Substitutions in a minibinder against a Puccinia striiformis hydrophobin

The starting design is a helical minibinder of 94 residues that lays its second and third helices against a hydrophobin from Puccinia striiformis, on a site made largely of loops.

Target sequence: MASIKIFSLFVAIALQGQAVLGQSCASKDFSQSVCGLVTFEGSKPVKFEVQLAEVDSSGQFSCDQQLTKMCCATDFKLGQTAKTQLVSVDLANFGTTCSTTTLKT

Starting design: SMTERRVVELLESLIRMLKEKFPDDPKARRAIIKLKGFKEKVKRGEATKMDIAITIVLVGYIEPSAEAEGGDLGDLIETAKQLLDSLYRLLAMQ

Modelled complex:
Amino acid sequence: MASIKIFSLFVAIALQGQAVLGQSCASKDFSQSVCGLVTFEGSKPVKFEVQLAEVDSSGQFSCDQQLTKMCCATDFKLGQTAKTQLVSVDLANFGTTCSTTTLKT
Amino acid sequence: SMTERRVVELLESLIRMLKEKFPDDPKARRAIIKLKGFKEKVKRGEATKMDIAITIVLVGYIEPSAEAEGGDLGDLIETAKQLLDSLYRLLAMQ
């Protein structure tokens, strides 16, 4: 009886631990959750496209398989079109406004 | 790797210069935050191809931005050029 209860609790904890490993944009400087796509010519990144992500009540979000999670500054304006489709972004603005290195697990 | 150590050294130099030369510039503040986060990923061996690509774009805009400022930014520009070269080498290792 006791060993069955302990085993069941251990399994439940392990499954819940995996479910908690979401990512969020916790940095004040990069607080807008987006999904991005980089296009390369050879080794050179030449085009960036972004789409606004849906954020859950805990601040976590996900992206489609081909897209990369990013955190962007809120003064990086993405119109309503970005809610439903990828939009091209200026490379110069992207270079300072969006980040993959400020994601919080 | 030797390339990762070189990237970390150049990132540390670049961050220091950005703090010294642009202490109140919001674009420099964002760049510093991004570069620090990337540096920590490189130190842990966790930098992805995407992390490197985004950093290449960021660093690549330092030279034309500094040239538009004019004046005494030669060491910043040279550091950015060396870092850009090392970032492309790091990308090739991915």

All structures and outcomes here are computed rather than measured, and real binding may differ.

On binder helix 2, Arg29 and Arg30 form salt bridges with target Asp29 and Asp75 respectively, and Ile33 rests against target Asp29 and Phe30. Binder Lys34 reaches into the target loop running from Phe94 to Thr102. Helix 3 is mostly hydrophobic where it meets the target: its Met50, Ala53, Ile54, Val57, Leu58 and Tyr61 cover a surface extending from target Val38 and Phe40 across Phe94 to Leu91 and Ala92. Among them, binder Asp51 hydrogen bonds to target Thr100.

The first mutant carries Y61L, and there is reason to expect that it binds neither more nor less strongly than the starting design. Binder Tyr61 lies against target Leu91 and Ala92 and hydrogen bonds to the backbone of the latter. Leucine keeps only the nonpolar contact with Ala92, so the ring and its hydroxyl seem dispensable in this setting.

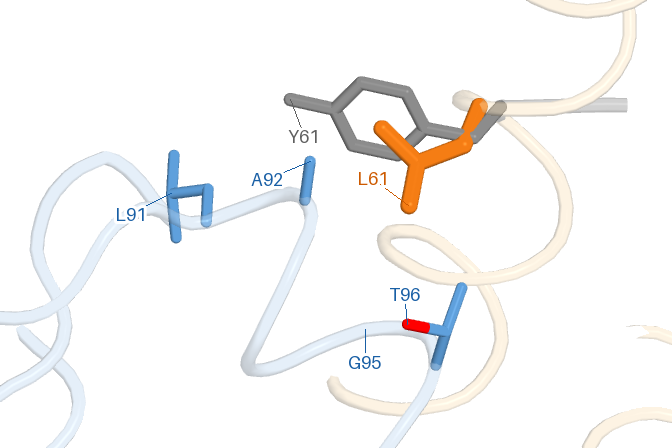
Y61L, with the old side chain in gray, the new one in orange, and target Leu91, Ala92, Gly95 and Thr96 in blue. Dashes in these pictures mark polar contacts in a single prediction; the text follows the consensus of the predictions, so the two can differ.

In the Y61I mutant, predicted binding is about as strong as in the starting design. Isoleucine branches closer to the backbone than leucine but behaves similarly, touching target Ala92 while giving up target Leu91 and the hydrogen bond.

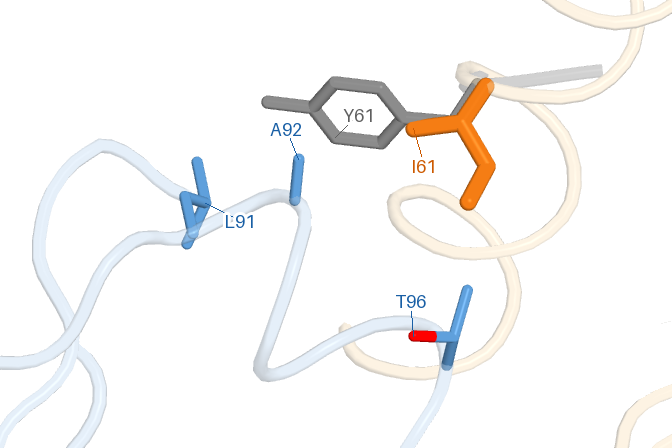
Y61I beside target Leu91, Ala92 and Thr96.

Next comes K49E, and the computed verdict is neutral. Binder Lys49, on helix 3, leans against target Phe40, whereas glutamate finds no lasting partner. Binder Tyr61 also loses its hydrogen bond. Neither contact appears to contribute much.

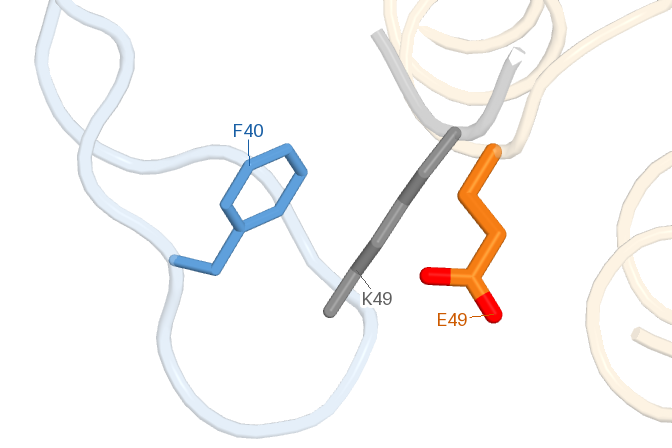
K49E near target Phe40.

Predicted binding after Y61H is essentially unchanged. The smaller, more polar histidine ring still meets target Ala92, without the tyrosine's hydrogen bond or its reach to target Leu91.

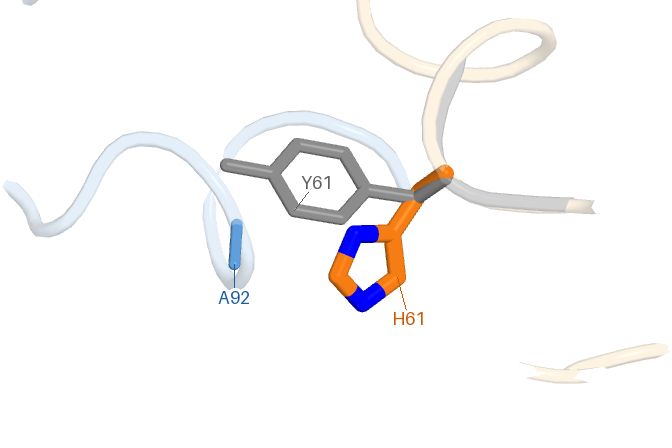
Y61H beside target Ala92, with the old binder laid onto the new pose.

There is reason to expect that K49R leaves binding much as it is. Arginine preserves the positive charge but only grazes target Phe40, where lysine makes a steady contact. With either charge tolerated, this position looks peripheral, and the starting design remains the best design so far.

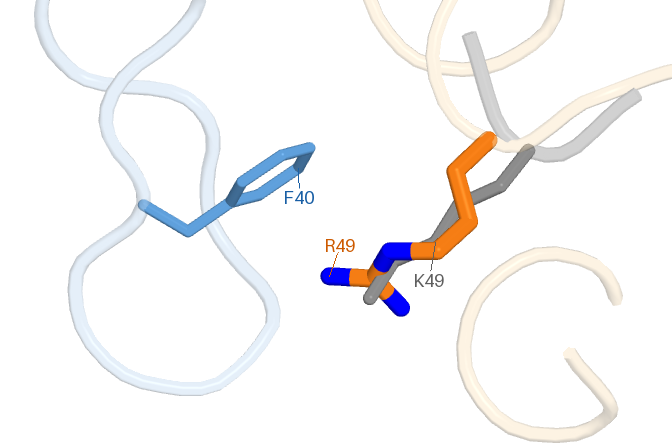
K49R near target Phe40.

In the K34A mutant, predicted binding is far stronger than in the starting design. Binder Lys34 lies along target Phe30 and Ser99 and hydrogen bonds to the backbone of target Gly95 and Cys98. Alanine gives all of that up, keeping only the bond from its own backbone to target Thr101. Around it the interface rearranges: binder Lys27 bonds to target Asn93, binder Arg30 trades its salt bridge for a bond to the backbone of target Thr96, and binder Phe38 meets target Thr101. Binder Ile56 and Leu58 lose touch with target Pro45 and Thr96 respectively.

A plausible reading is that the long, charged lysine costs more to accommodate than its hydrogen bonds repay, and that a methyl group lets helix 2 settle against the loop. K34A is carried forward into the best design so far.

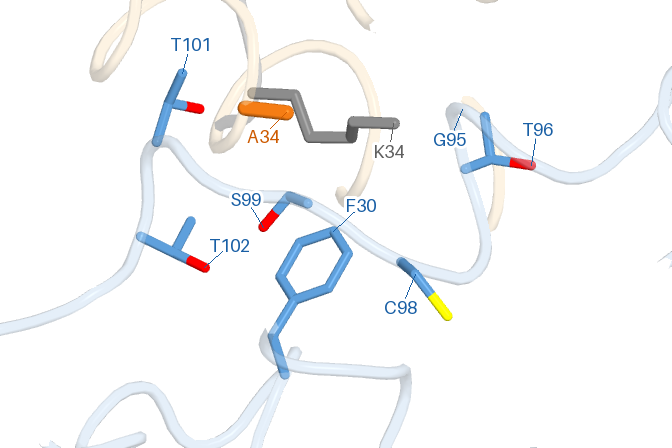
K34A among target Phe30, Gly95, Cys98, Ser99 and Thr101.

With E69I added to that design, the computed verdict is neutral. Neither glutamate nor isoleucine at this helix 3 position holds a contact with the target. Contacts shift elsewhere, with binder Tyr61 moving from target Leu91 to Thr96, for example, but to no clear net effect.

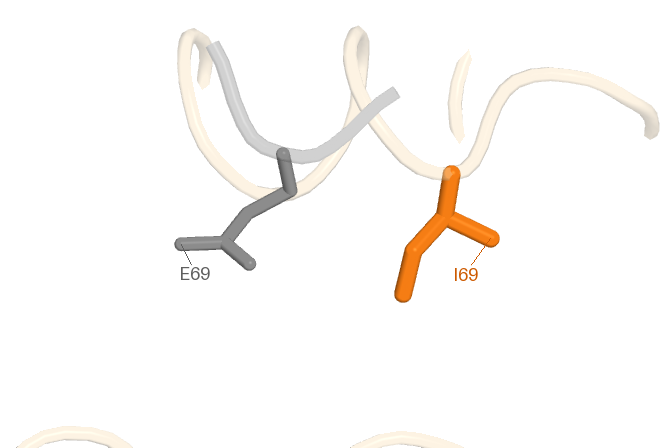
E69I, with the old binder laid onto the new pose and no target residue close enough to draw.

Predicted binding after Y61I, now made alongside Ala34, is reduced. The tyrosine ring covers target Leu91 and Ala92, while isoleucine leaves both and touches target Gly95 instead. The bond from binder Lys27 to target Asn93 also goes. The same substitution is neutral in the starting design, which suggests that the rearranged interface depends more on the ring. A tolerance seen in one background need not transfer to another.

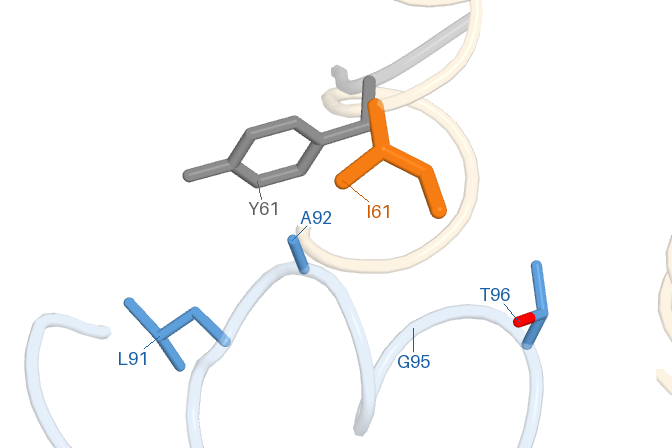
Y61I beside target Leu91, Ala92, Gly95 and Thr96.

There is reason to expect that D51L makes binding far weaker. Binder Asp51 hydrogen bonds to target Thr100 and sits against target Thr101. Leucine is similar in shape and keeps the latter contact, but its side chain cannot accept a hydrogen bond. Binder Ala34 and Phe38 also lose their hold on target Thr101, so the aspartate probably helps position this end of the loop for both helices.

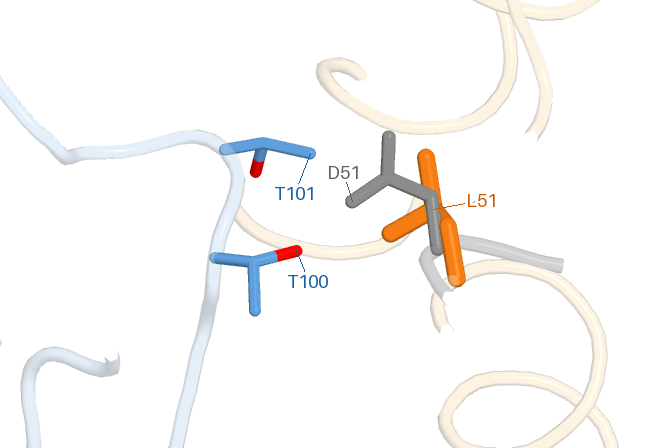
D51L beside target Thr100 and Thr101.

In the Y61F mutant, modelled binding is about as strong as in the best design so far. Phenylalanine covers target Leu91 and Ala92 just as tyrosine does. Since only the hydroxyl is removed, the ring is likely the useful part. Tyrosine stays.

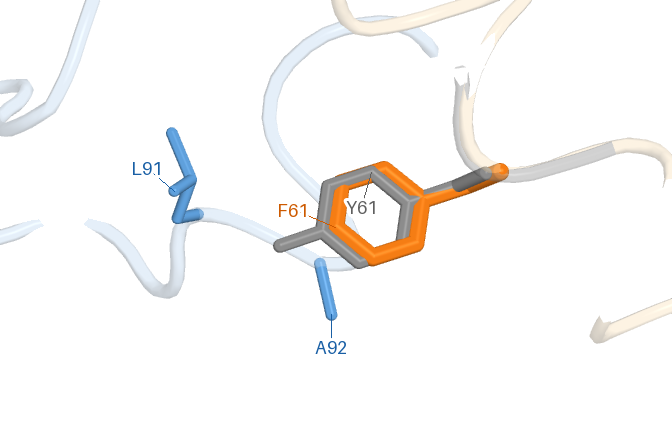
Y61F beside target Leu91 and Ala92.

For Y61V, the computed verdict is a loss. Valine only brushes target Leu91, Ala92 and Thr96, and binder Lys27 again lets go of target Asn93. As with isoleucine, a short, branched side chain seems unable to stand in for the ring once Ala34 is present.

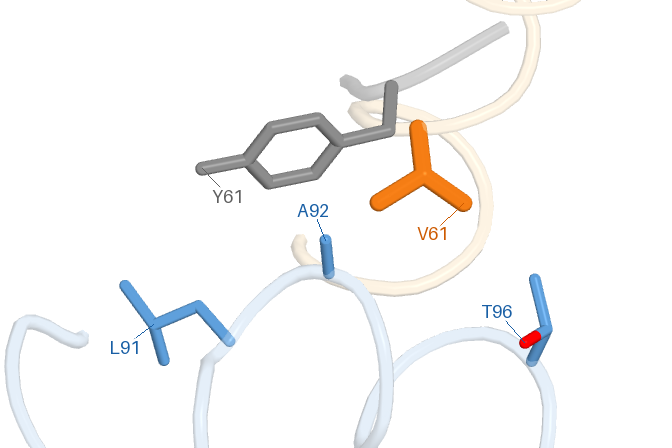
Y61V beside target Leu91, Ala92 and Thr96.

Predicted binding after G37Q is sharply reduced. Binder Gly37, a turn along helix 2 from Ala34, lies just within reach of target Thr101. Glutamine makes a fuller contact there, while the bond between binder Lys27 and target Asn93 disappears. The contacts alone do not explain so large a drop, though the helix may need to stay flat where the loop passes over it.

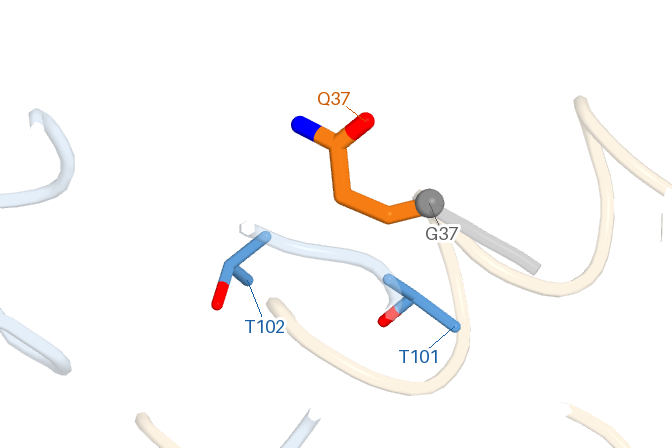
G37Q beside target Thr101 and Thr102.

There is reason to expect that I54N makes binding far stronger. Binder Ile54, on helix 3, makes nonpolar contacts with target Met70, Phe94 and Thr100. Asparagine leaves Met70, fits against target Phe94, Ser99 and Thr100, and hydrogen bonds to the backbone of target Cys98 and Thr100. Binder Met50 and Ala53 also close onto target Phe94. Loops often leave backbone groups without partners, and a compact amide, able both to donate and to accept, probably satisfies them as isoleucine cannot.

Meanwhile binder Arg30 returns from target Thr96 to Asp75, and binder Lys27 releases target Asn93. That salt bridge and that release also appear in several poorer mutants, so neither is a good guide to the outcome. I54N joins K34A in the best design so far.

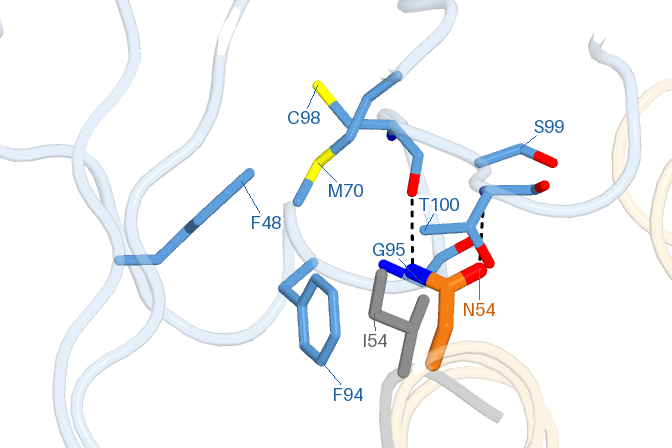
I54N among target Met70, Phe94, Cys98, Ser99 and Thr100.

In the N54H mutant, predicted binding is far weaker than in the best design so far. Histidine still touches target Phe94 and Ser99 and bonds to the target backbone, now at Gly95 and Cys98, but it loses target Thr100 entirely. Binder Ala53 and Val57 also come away from target Phe94 and Ala92 respectively. Polarity alone is apparently insufficient, and the size and bonding geometry of asparagine seem to matter.

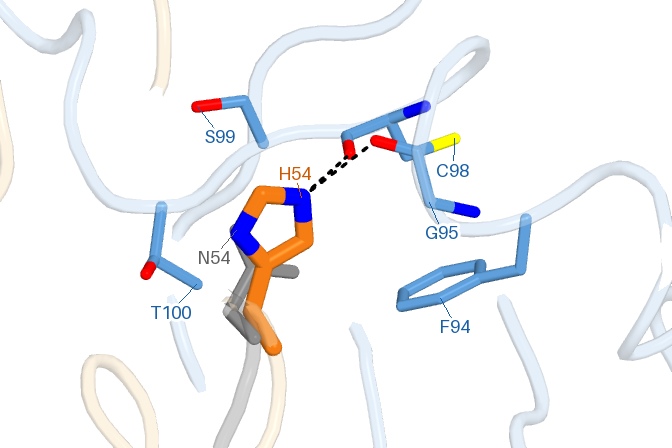
N54H among target Phe94, Gly95, Cys98, Ser99 and Thr100.

For A53K, the computed verdict is neutral. Lysine at this helix 3 position touches target Phe40 and Phe94 as alanine does, although binder Met50 loses target Val38 and binder Val57 loses target Ala92. Its hydrocarbon stem may serve the aromatic rings while its charge points toward solvent.

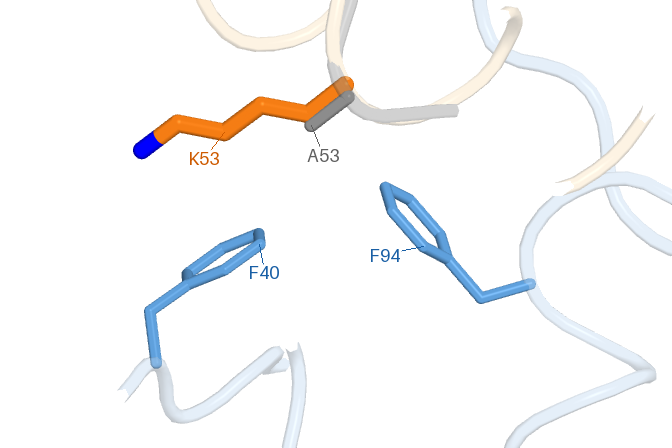
A53K beside target Phe40 and Phe94.

Predicted binding after L91K is about the same. The binder's own Leu91, on helix 4, scarcely reaches target Ser43, whereas lysine lies against that residue and bonds to its backbone. A hydrogen bond at the rim must compete with water, which may be why it brings no clear gain.

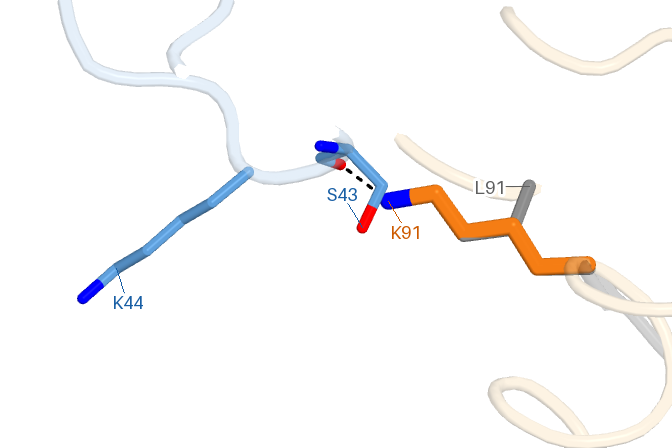
Binder substitution L91K beside target Ser43 and Lys44.

There is reason to expect that K41Q neither strengthens nor weakens binding. Binder Lys41, on helix 2, skims target Thr100 and Thr101, and glutamine settles more firmly on the latter. Glutamine at binder position 37 meets the same threonine and fares much worse, so there is presumably more room here.

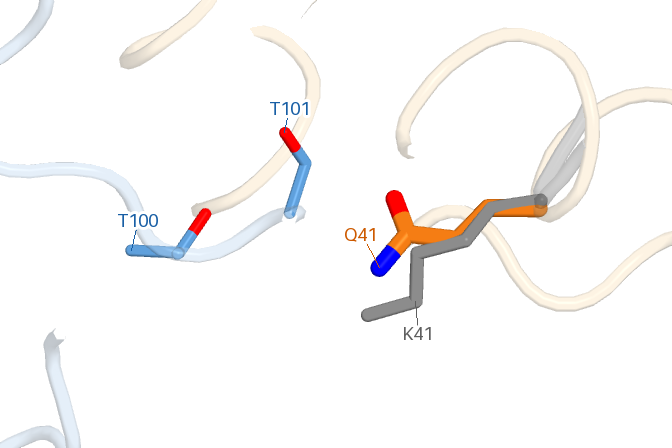
K41Q beside target Thr100 and Thr101.

In the L58Q mutant, predicted binding is far weaker than in the best design so far. Binder Leu58, a turn along helix 3 from Asn54, covers target Gly95 and Thr96. The mutant cannot be placed reliably on the target, so its contacts are unknown. Glycine offers bare backbone for a nonpolar side chain to lie on, and burying an amide there without a partner may be costly.

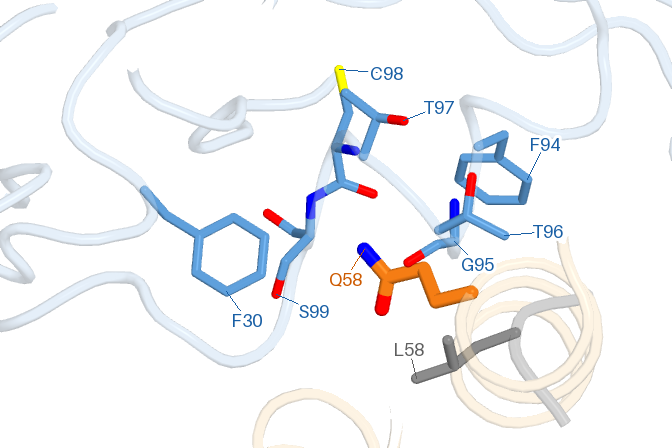
L58Q near target Phe94, Gly95, Thr96 and Cys98, with the mutant laid onto the earlier design's pose.

For I33N, the computed verdict is neutral. Binder Ile33 rests on target Asp29 and Phe30, and asparagine replaces those contacts with hydrogen bonds to target Ser27 and Asp29. The exchange looks roughly even, and isoleucine is kept.

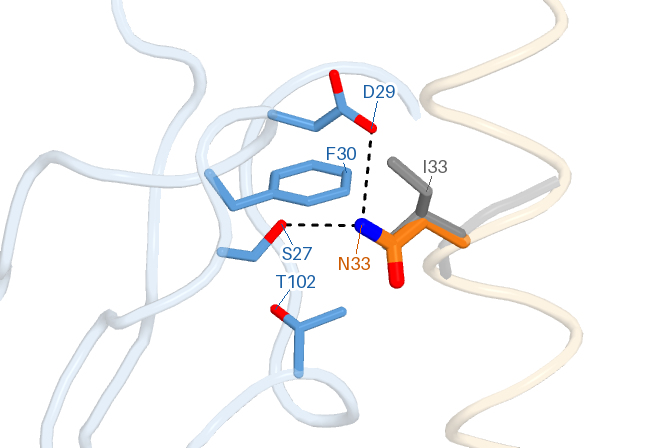
I33N among target Ser27, Asp29, Phe30 and Thr102.

The best design overall carries K34A and I54N. It is predicted to bind far better than the starting design, and its interface is modelled with confidence.

Final design: SMTERRVVELLESLIRMLKEKFPDDPKARRAIIALKGFKEKVKRGEATKMDIANTIVLVGYIEPSAEAEGGDLGDLIETAKQLLDSLYRLLAMQ

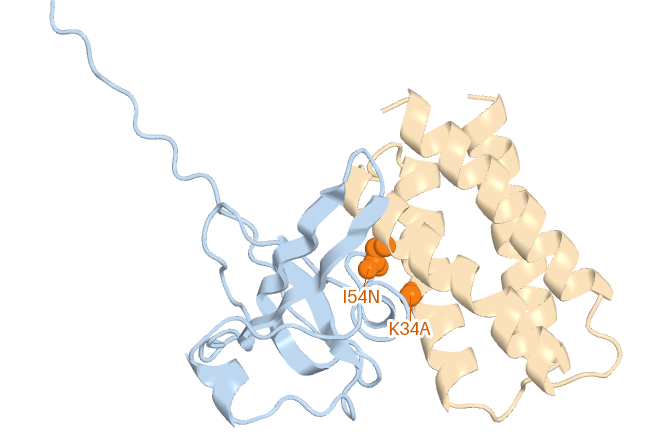
The final complex, with the target in pale blue, the binder in pale orange, and the side chains changed by K34A and I54N as orange spheres.

The predictions favor a binder that fits closely around the target loop from Phe94 to Thr102. On helix 2 that means small residues facing the loop, alanine at 34 and glycine at 37. On helix 3 it means short, precisely placed polar groups, with binder Asp51 bonding to target Thr100 and binder Asn54 to the backbone of target Cys98 and Thr100. Beside these, the predictions favor nonpolar cover: binder Leu58 over target Gly95 and Thr96, and an aromatic ring, tyrosine or phenylalanine, at binder position 61 by target Ala92. Binder Met50 and Val57 flank target Phe94, and binder Arg29 and Arg30 supply salt bridges, though no mutant tests these directly.

Binder positions 33, 41, 49, 53, 69 and 91 accept the substitutions tried with little predicted effect. What the predictions disfavor is a long side chain at 34 or 37, a hydrocarbon at 51 or 54, histidine at 54, glutamine at 58 and, once Ala34 is in place, valine or isoleucine at 61.